# Substitutions in a minibinder against a THUMP domain

The target was the THUMP domain of the probable tRNA sulfurtransferase from Halobacterium salinarum.

Target sequence: GRAADAAADTFGVVSASPAVSVAPDLDAISDALAAAARAHYDGGAFAVDARRAGTHDFDSHDVNRVGGDAVWAAVEDDFQPVVDLDDPDITFFVEVRDAEAFVFLTH

Starting binder sequence: GLKFSPKGKKIMLKILLEIAKKYPPNTKVMVFDPEDKDGDEYLVVKVNYDPEKGILRVTDEDDEVYEYKVSEIQ

This is the structural model for those sequences.
């Protein structure tokens, strides 16, 4: 069926996504997420999915929470945003490394 | 170096070329290949399209530069 086909299509597919690089701190990451949301969010459900927080004074859960608040705030004047961690219409990915963080939309 | 399956390499280079045409020189790109042994890890590269030479330049995280002829990608 379509569900089985979609799962098979997910495996074995290479991907590449342009990213914005920012300082690896919550304020810079939040600003980048807000900008990405203003540019790309068009209604529906969103999620923030942060990975590899490294050796910082915050972790990926902090990024998801604070970043999610930043996305919400960036779009709430024009939309009624919805958060859905299981089946979002758009996901804002964050990869946190020691010297920089990356914000991108495709996984 | 850039390690993709033979089929995945051409697909990846075509995607990188399209990004390099649309974005400024040395735009950073998150690259994911599910067939890599470390398939849950992103590679980060920088891309630069040189239309005069017909070349896509890809710079890896170790600053090694790989050049590809656009005619061989498309």
């Amino acid at each position: 069926g379509r569900a089985a086909d979609a799962a098979a299509d997910t495996f074995g597919v290479v991907s590449a996504s342009p990213a914005v690089s920012v300082a690896p701190d919550l304020d810079a990451i939040s600003d980048a997420l807000a900008a990405a949301a203003r540019a790309h969010y068009d209604g529906g459900a969103f999620a923030v999915d942060a990975r590899r927080a490294g050796t910082h004074d915050f972790d990926s859960h902090d990024v998801n929470r604070v970043g999610g608040d930043a996305v919400w705030a960036a779009v709430e004047d024009d939309f009624q945003p919805v958060v859905d961690l299981d089946d979002p219409d758009i996901t804002f990915f964050v990869e946190v490394r020691d010297a920089e963080a990356f914000v991108f939309l495709t996984h | 170096g850039l390690k993709f399956s033979p089929k995945g390499k051409k697909i990846m280079l075509k995607i990188l070329l399209e990004i390099a045409k649309k974005y400024p020189p040395n735009t950073k790109v998150m690259v994911f290949d599910p067939e890599d042994k470390d398939g849950d890890e992103y590679l980060v590269v920088k891309v630069n399209y040189d239309p005069e030479k017909g070349i896509l330049r890809v710079t890896d995280e170790d600053d090694e530069v790989y050049e590809y002829k656009v005619s061989e990608i498309q």

All structures and outcomes described here are computed predictions, and none has been tested experimentally.

## Trial 1: Lys28→Ala, Phe32→Lys and Val70→Ala

The predicted verdict on the Lys28→Ala, Phe32→Lys and Val70→Ala variant was an improved binder, and it became the best design so far. In the binder's first strand, Ala28 kept the backbone hydrogen bond to target Ala19 and rested against target Phe102. The old lysine's salt bridge to target Glu100 passed to binder Lys46.

Further along the strand, Lys32 retained the backbone pairing with target Ser15, although its charge lay near the similarly charged target Arg51. Loop position 70 had no lasting target contact in either form. This trial alone could not assign the gain to any one substitution.

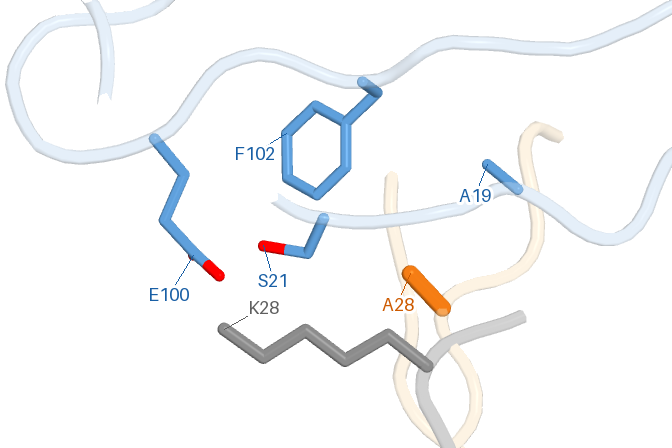
Lys28→Ala, with the old side chain in gray, the new one in orange, and target Ala19, Ser21, Glu100 and Phe102 in blue. Throughout, dashed lines are the polar contacts of just the one model drawn; the text goes by what most predictions agree on, which may be fewer bonds.

## Trial 2: Ala28→Lys and Ala70→Val

Following Ala28→Lys and Ala70→Val, the binder was predicted to bind about as tightly as the best design so far, which stayed unchanged. Lys28 regained target Ser21 and Glu100, while binder Lys46 lost its bridge to Glu100, so the lysines seemed to trade one partner. The variant differed from the start only by Phe32→Lys, pointing to that substitution for the earlier gain, though its contacts offered no clear reason.

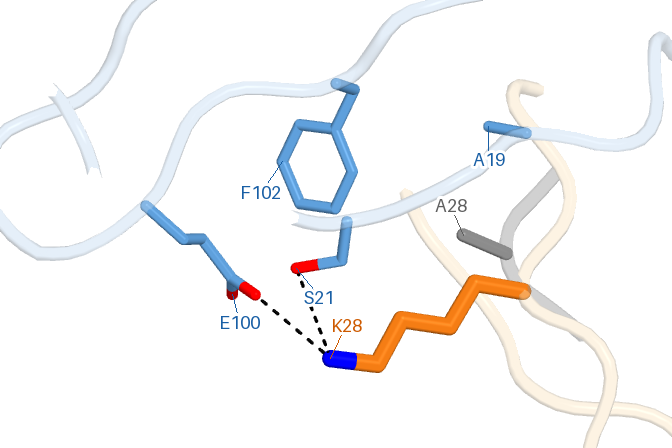
Ala28→Lys beside target Ala19, Ser21, Glu100 and Phe102.

## Trial 3: Lys22→Asn

For Lys22→Asn, the computed binding verdict was strongly unfavorable, and lysine stayed. Lys22, in the binder's first helix, had no persistent target contact, and the variant could not be placed reliably on the target. Contacts therefore did not explain the loss. Asparagine is a poor helix former and may have unsettled the binder's own fold.

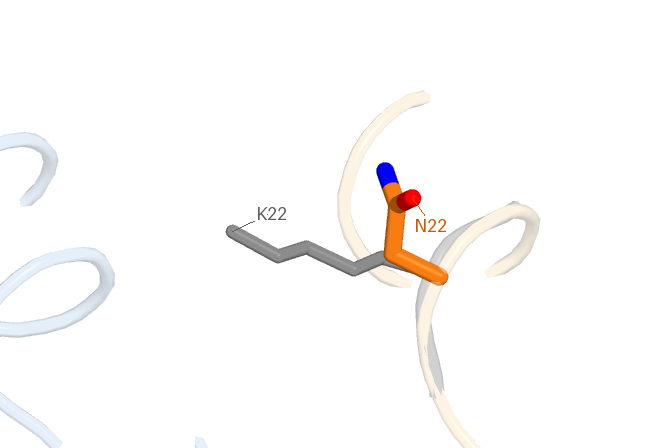
Lys22→Asn, with the old binder overlaid on the new pose and no target residue near enough to draw.

## Trial 4: Lys22→Gln, Thr27→Trp and Lys46→Arg

Under Lys22→Gln, Thr27→Trp and Lys46→Arg, predicted affinity moved sharply downward, and the set was dropped. The binder adopted a different pose. Where Thr27 in the first strand had grazed target Pro18 and Ala19, Trp27 lay across target Ala16, Ser17 and Pro18. Arg46 kept the salt bridge to target Glu100, and Gln22 just reached target Ala3. The bulky tryptophan may have disturbed the strand alignment, but losing Lys22 was also a plausible cause.

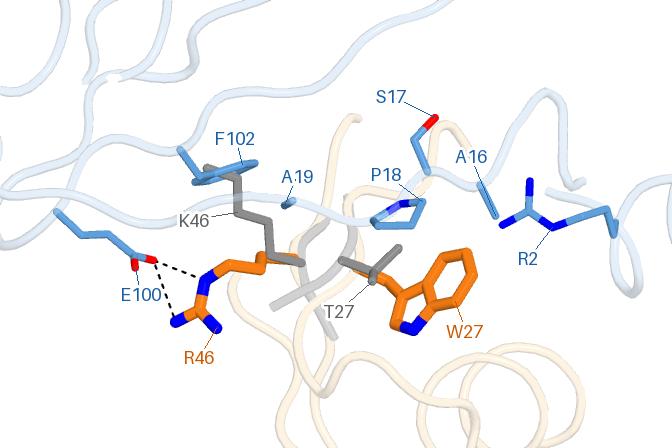
Thr27→Trp and Lys46→Arg, with the old binder overlaid on the new pose near target Ala16, Ser17, Pro18, Glu100 and Phe102.

## Trial 5: Ile15→Leu

Once Ile15→Leu was made, the modelled interaction was strengthened, and the substitution was carried forward. From the first helix, Ile15 had only brushed target Val14 and Ala16. Leu15 settled against both and against target Ser15, while binder Pro34 gained contact with target Val13. Leucine branches further from the backbone than isoleucine, which probably fitted these small target side chains better and also suited the helix.

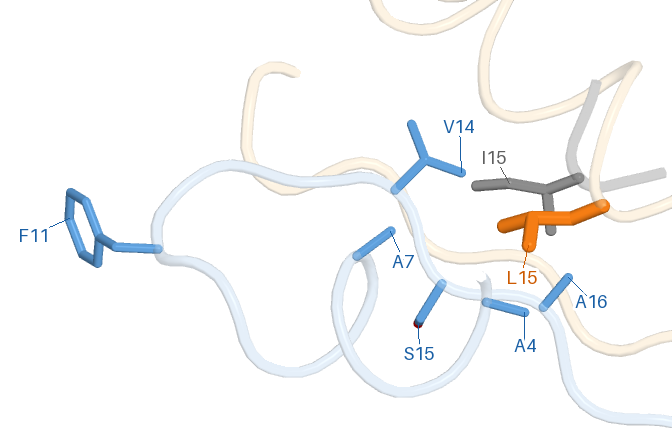
Ile15→Leu among target Ala4, Ala7, Phe11, Val14, Ser15 and Ala16.

## Trial 6: Lys32→Thr

The Lys32→Thr variant was predicted to bind far worse and was not kept. Thr32 preserved the backbone pairing with target Ser15, added hydrogen bonds to that residue and removed the charge near target Arg51. However, binder Met30 lost its contacts with target Ala19, Glu95 and Phe102. The new polar interactions, including a salt bridge from binder Lys7 to target Asp9, apparently could not make up for that packing.

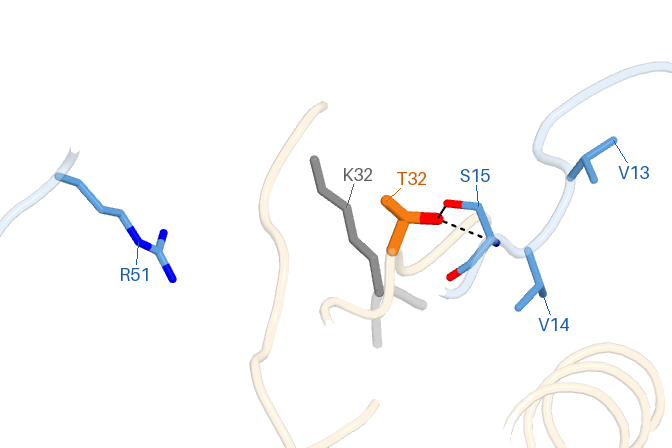
Lys32→Thr with target Val13, Val14, Ser15 and Arg51.

## Trial 7: Ala28→Lys

The predicted verdict on Ala28→Lys alone was a slightly impaired binder, so alanine stayed. The backbone bond to target Ala19 survived, but Lys28 gave up contact with target Phe102 and again displaced binder Lys46 from target Glu100. Swapping one salt bridge for another probably brought little to offset the lost nonpolar contact.

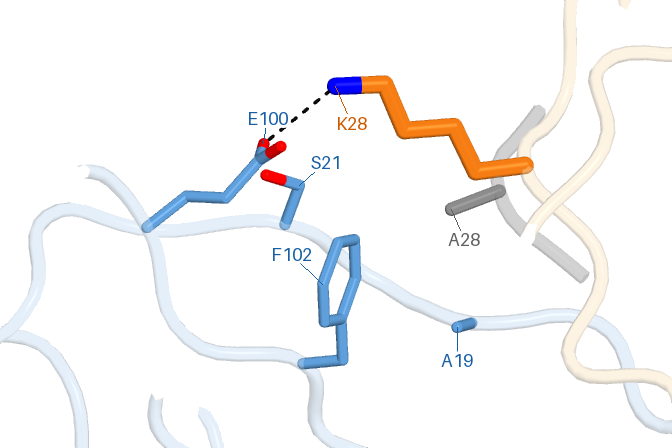
Ala28→Lys near target Ala19, Ser21, Glu100 and Phe102.

## Trial 8: Leu15→Lys and Ala28→Lys

Following Leu15→Lys and Ala28→Lys, the binder was expected to bind slightly less tightly, and neither was retained. Lys15 still lay against target Ala16 but exchanged leucine's packing against target Val14 and Ser15 for a hydrogen bond to the Val14 backbone. Lys28 again took over target Glu100. The decline resembled that from Ala28→Lys alone, suggesting that lysine's long aliphatic stem could partly stand in for Leu15.

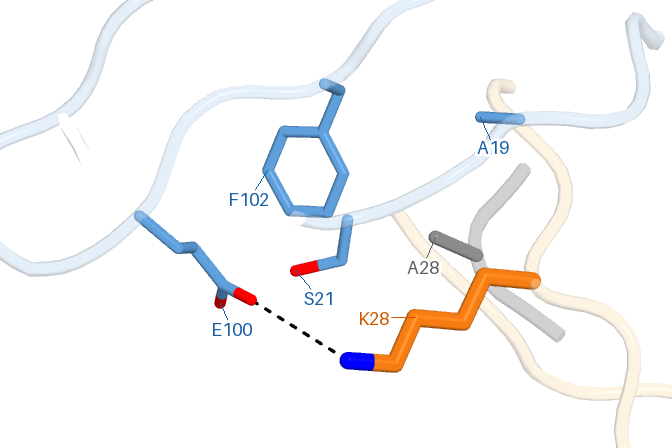
Ala28→Lys with target Ala19, Ser21, Glu100 and Phe102.

## Trial 9: Lys22→Asn and Lys37→Pro

For Lys22→Asn with Lys37→Pro, the computed binding verdict was unfavorable, and the pair was dropped. Neither the helix position 22 nor the loop position 37 held a stable target contact before or after. Yet the pose shifted, and binder Met30 lost target Ala19 and Glu95 while gaining packing against target Ser17. An indirect effect on the binder's shape seemed likely, although the proline's share could not be separated.

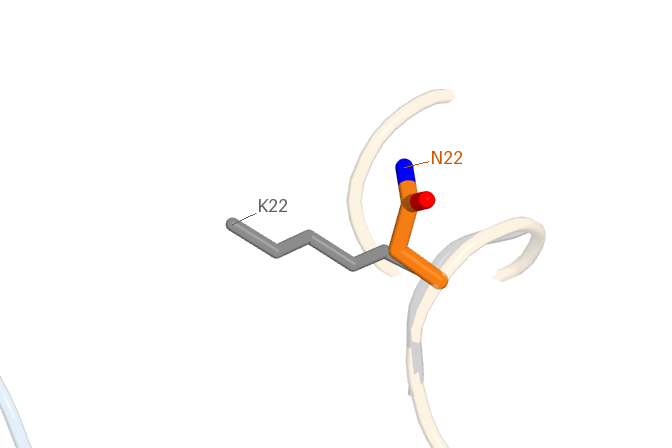
Lys22→Asn, with the old binder superimposed on the new pose and no target residue within drawing range.

## Trial 10: Ala28→Pro, Glu41→Gly and Val44→Arg

Under Ala28→Pro, Glu41→Gly and Val44→Arg, predicted affinity moved downward, and the best design so far stood. Pro28 kept the backbone bond to target Ala19, and both it and Arg44 in the second strand still met target Phe102. Gly41 faintly touched target Arg52, where Glu41 had made no lasting contact. Binder Lys46 lost target Glu100, and binder Phe4 lost target Val14. Strain from proline, a looser loop or added positive charge near Lys46 could each have contributed.

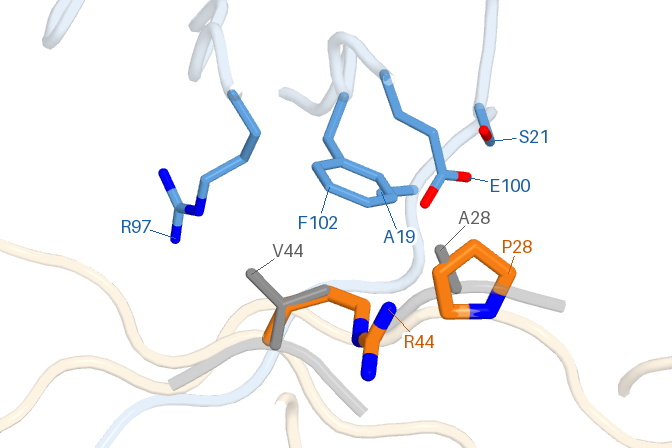
Ala28→Pro and Val44→Arg with target Ala19, Ser21, Arg97, Glu100 and Phe102.

## Trial 11: Lys32→Phe

Once Lys32→Phe was made, the modelled interaction was preserved at about the same strength, and Lys32 stayed. Phe32 kept the backbone bond to target Ser15 and removed the like charge near target Arg51, which formed a salt bridge with binder Glu41. Binder Asp40 bridged to target Arg97 but also approached the acidic target Glu95. These effects may have balanced out. Any advantage of lysine suggested by trial 2 was not evident in this background.

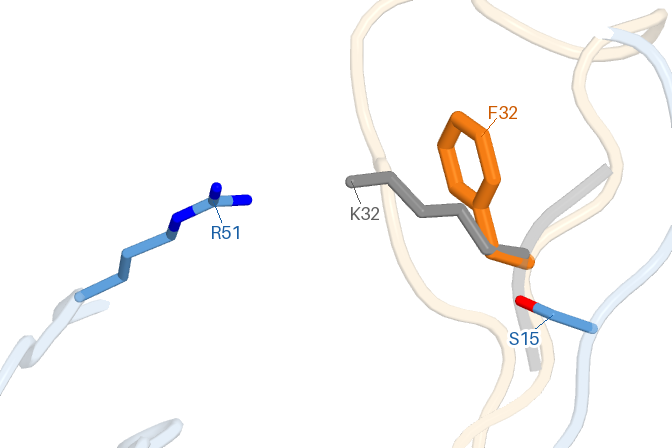
Lys32→Phe beside target Ser15 and Arg51.

## Trial 12: Thr27→Val and Ala28→Trp

The variant with Thr27→Val and Ala28→Trp was predicted to bind about the same and was not adopted. Val27, like threonine, only skimmed target Pro18 and Ala19. Trp28 kept the backbone pairing and spread over target Ala19, Ser21, Glu100 and Phe102, but binder Lys46 lost its salt bridge to Glu100. The broader packing may simply have compensated for that loss.

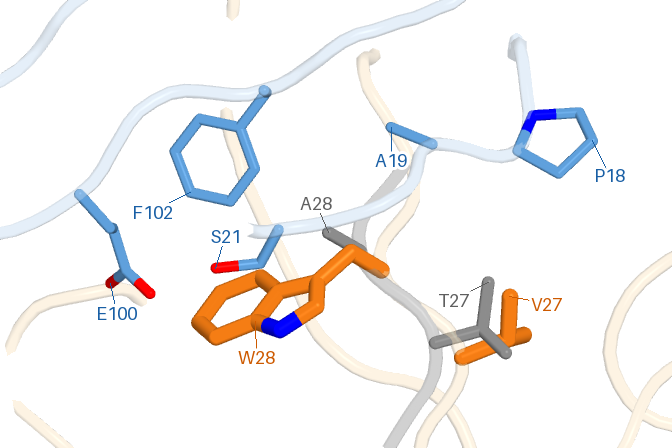
Ala28→Trp and Thr27→Val with target Pro18, Ala19, Ser21, Glu100 and Phe102.

## Trial 13: Gly8→Asn, Ile11→Pro and Ala28→Pro

The predicted verdict on Gly8→Asn, Ile11→Pro and Ala28→Pro was an impaired binder, and the set was dropped. Ile11 had sat against target Val14, which Pro11 hardly reached, and Asn8 lost glycine's faint contact there. Pro28 retained target Ala19 and Phe102, but binder Lys46 again lost target Glu100. Proline lacks the amide hydrogen needed for helical hydrogen bonding, so Pro11 may have distorted the first helix, though its effect was not isolated.

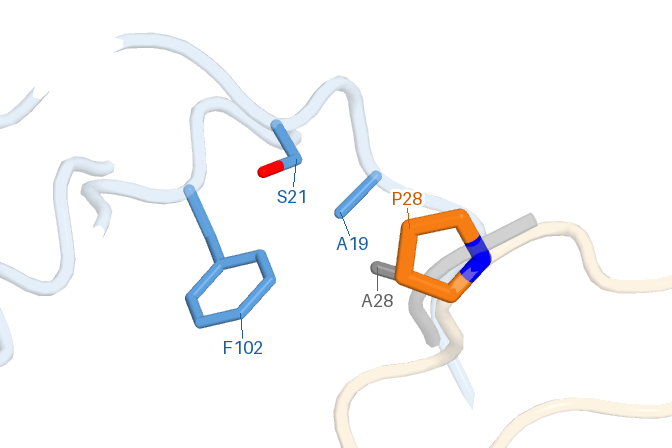
Ala28→Pro with target Ala19, Ser21 and Phe102.

## Trial 14: Gly8→Asn and Met12→Ile

Following Gly8→Asn and Met12→Ile, the binder was predicted to bind more tightly and became the best design so far. Gly8 and Met12, a helical turn apart, had made only glancing contact with target Val14, whereas Asn8 and Ile12 both nestled against it. Closer enclosure of this valine apparently outweighed the contacts lost between binder Phe4 and target Val14, and between binder Leu15 and target Ser15. Neither substitution was tried alone, so the credit belonged to the pair.

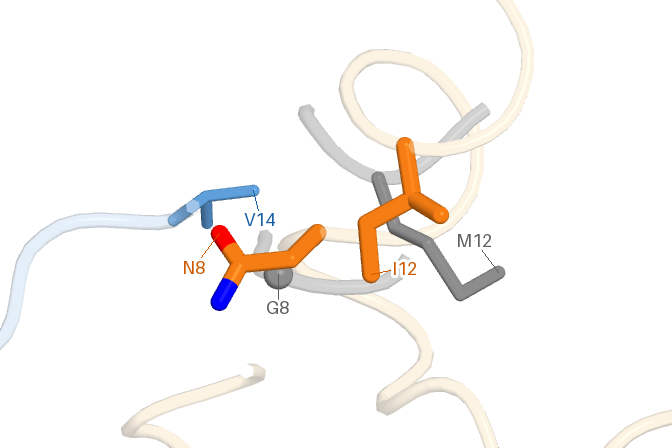
Gly8→Asn and Met12→Ile around target Val14.

## Trial 15: Asp40→Tyr and Lys46→His

For Asp40→Tyr with Lys46→His, the computed binding verdict was unfavorable, and neither was kept. Loop residue Tyr40 maintained the backbone hydrogen bond to target Arg51. His46, shorter than lysine and usually uncharged, lost the salt bridge to target Glu100, and binder Ile11 came away from target Val14. The missing bridge was a plausible cause, but a cost from the tyrosine could not be excluded.

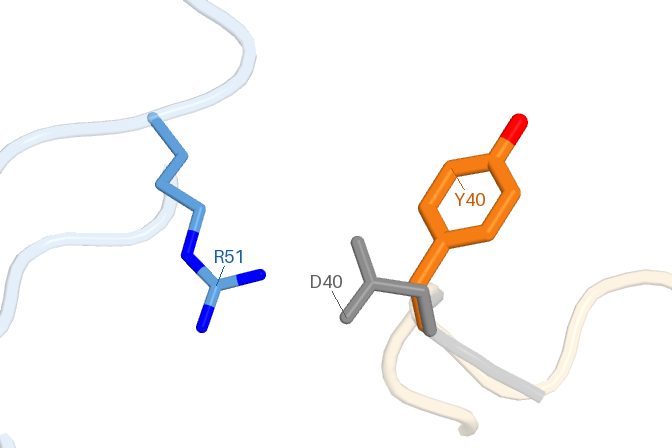
Asp40→Tyr beside target Arg51.

## The final design

The best design overall came from trial 14 and carried Gly8→Asn, Met12→Ile, Ile15→Leu, Lys28→Ala, Phe32→Lys and Val70→Ala. It was predicted to bind far better than the starting design, with a confidently modelled interface.

Final binder sequence: GLKFSPKNKKIILKLLLEIAKKYPPNTAVMVKDPEDKDGDEYLVVKVNYDPEKGILRVTDEDDEVYEYKASEIQ

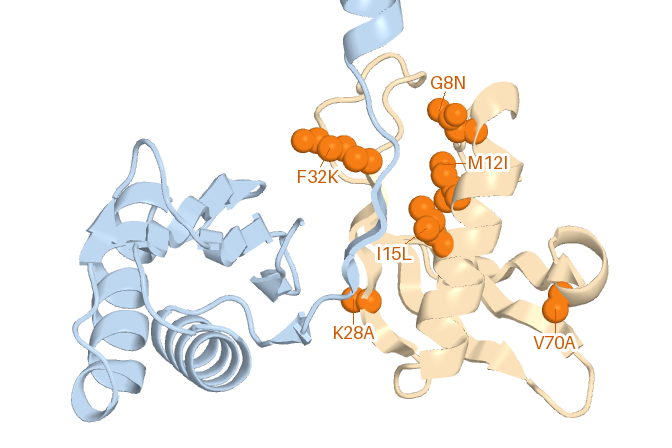
The final complex, with the target in pale blue, the binder in pale orange and side chains that differ from the start as orange spheres.

## What this target wants from a binder

The predictions favored a binder strand paired with the target's backbone, joining binder positions 28, 30 and 32 to target Ala19, Ser17 and Ser15. Binder Met30 covered target Ala19, Glu95, Phe102 and Phe104, with binder Val44 also against Phe102. Alanine sufficed at position 28, and either lysine or phenylalanine served at 32.

On the helix, the predictions favored close, mostly nonpolar packing: Asn8, Ile11 and Ile12 around target Val14, and Leu15 and Ile19 over target Ala16. In the loops, binder Tyr23 met target Pro18, binder Pro34 covered target Gly12 to Val14, and binder Tyr42 lay against target Arg51 and Phe104. Salt bridges joined binder Lys46 to target Glu100 and binder Glu61 to target Arg97.

The predictions argued against threonine at 32 and against replacing binder Lys22, despite its lack of target contact. Variants with proline at 11 or 28, tryptophan at 27 or histidine at 46 also fared worse, though these were only tried alongside other substitutions.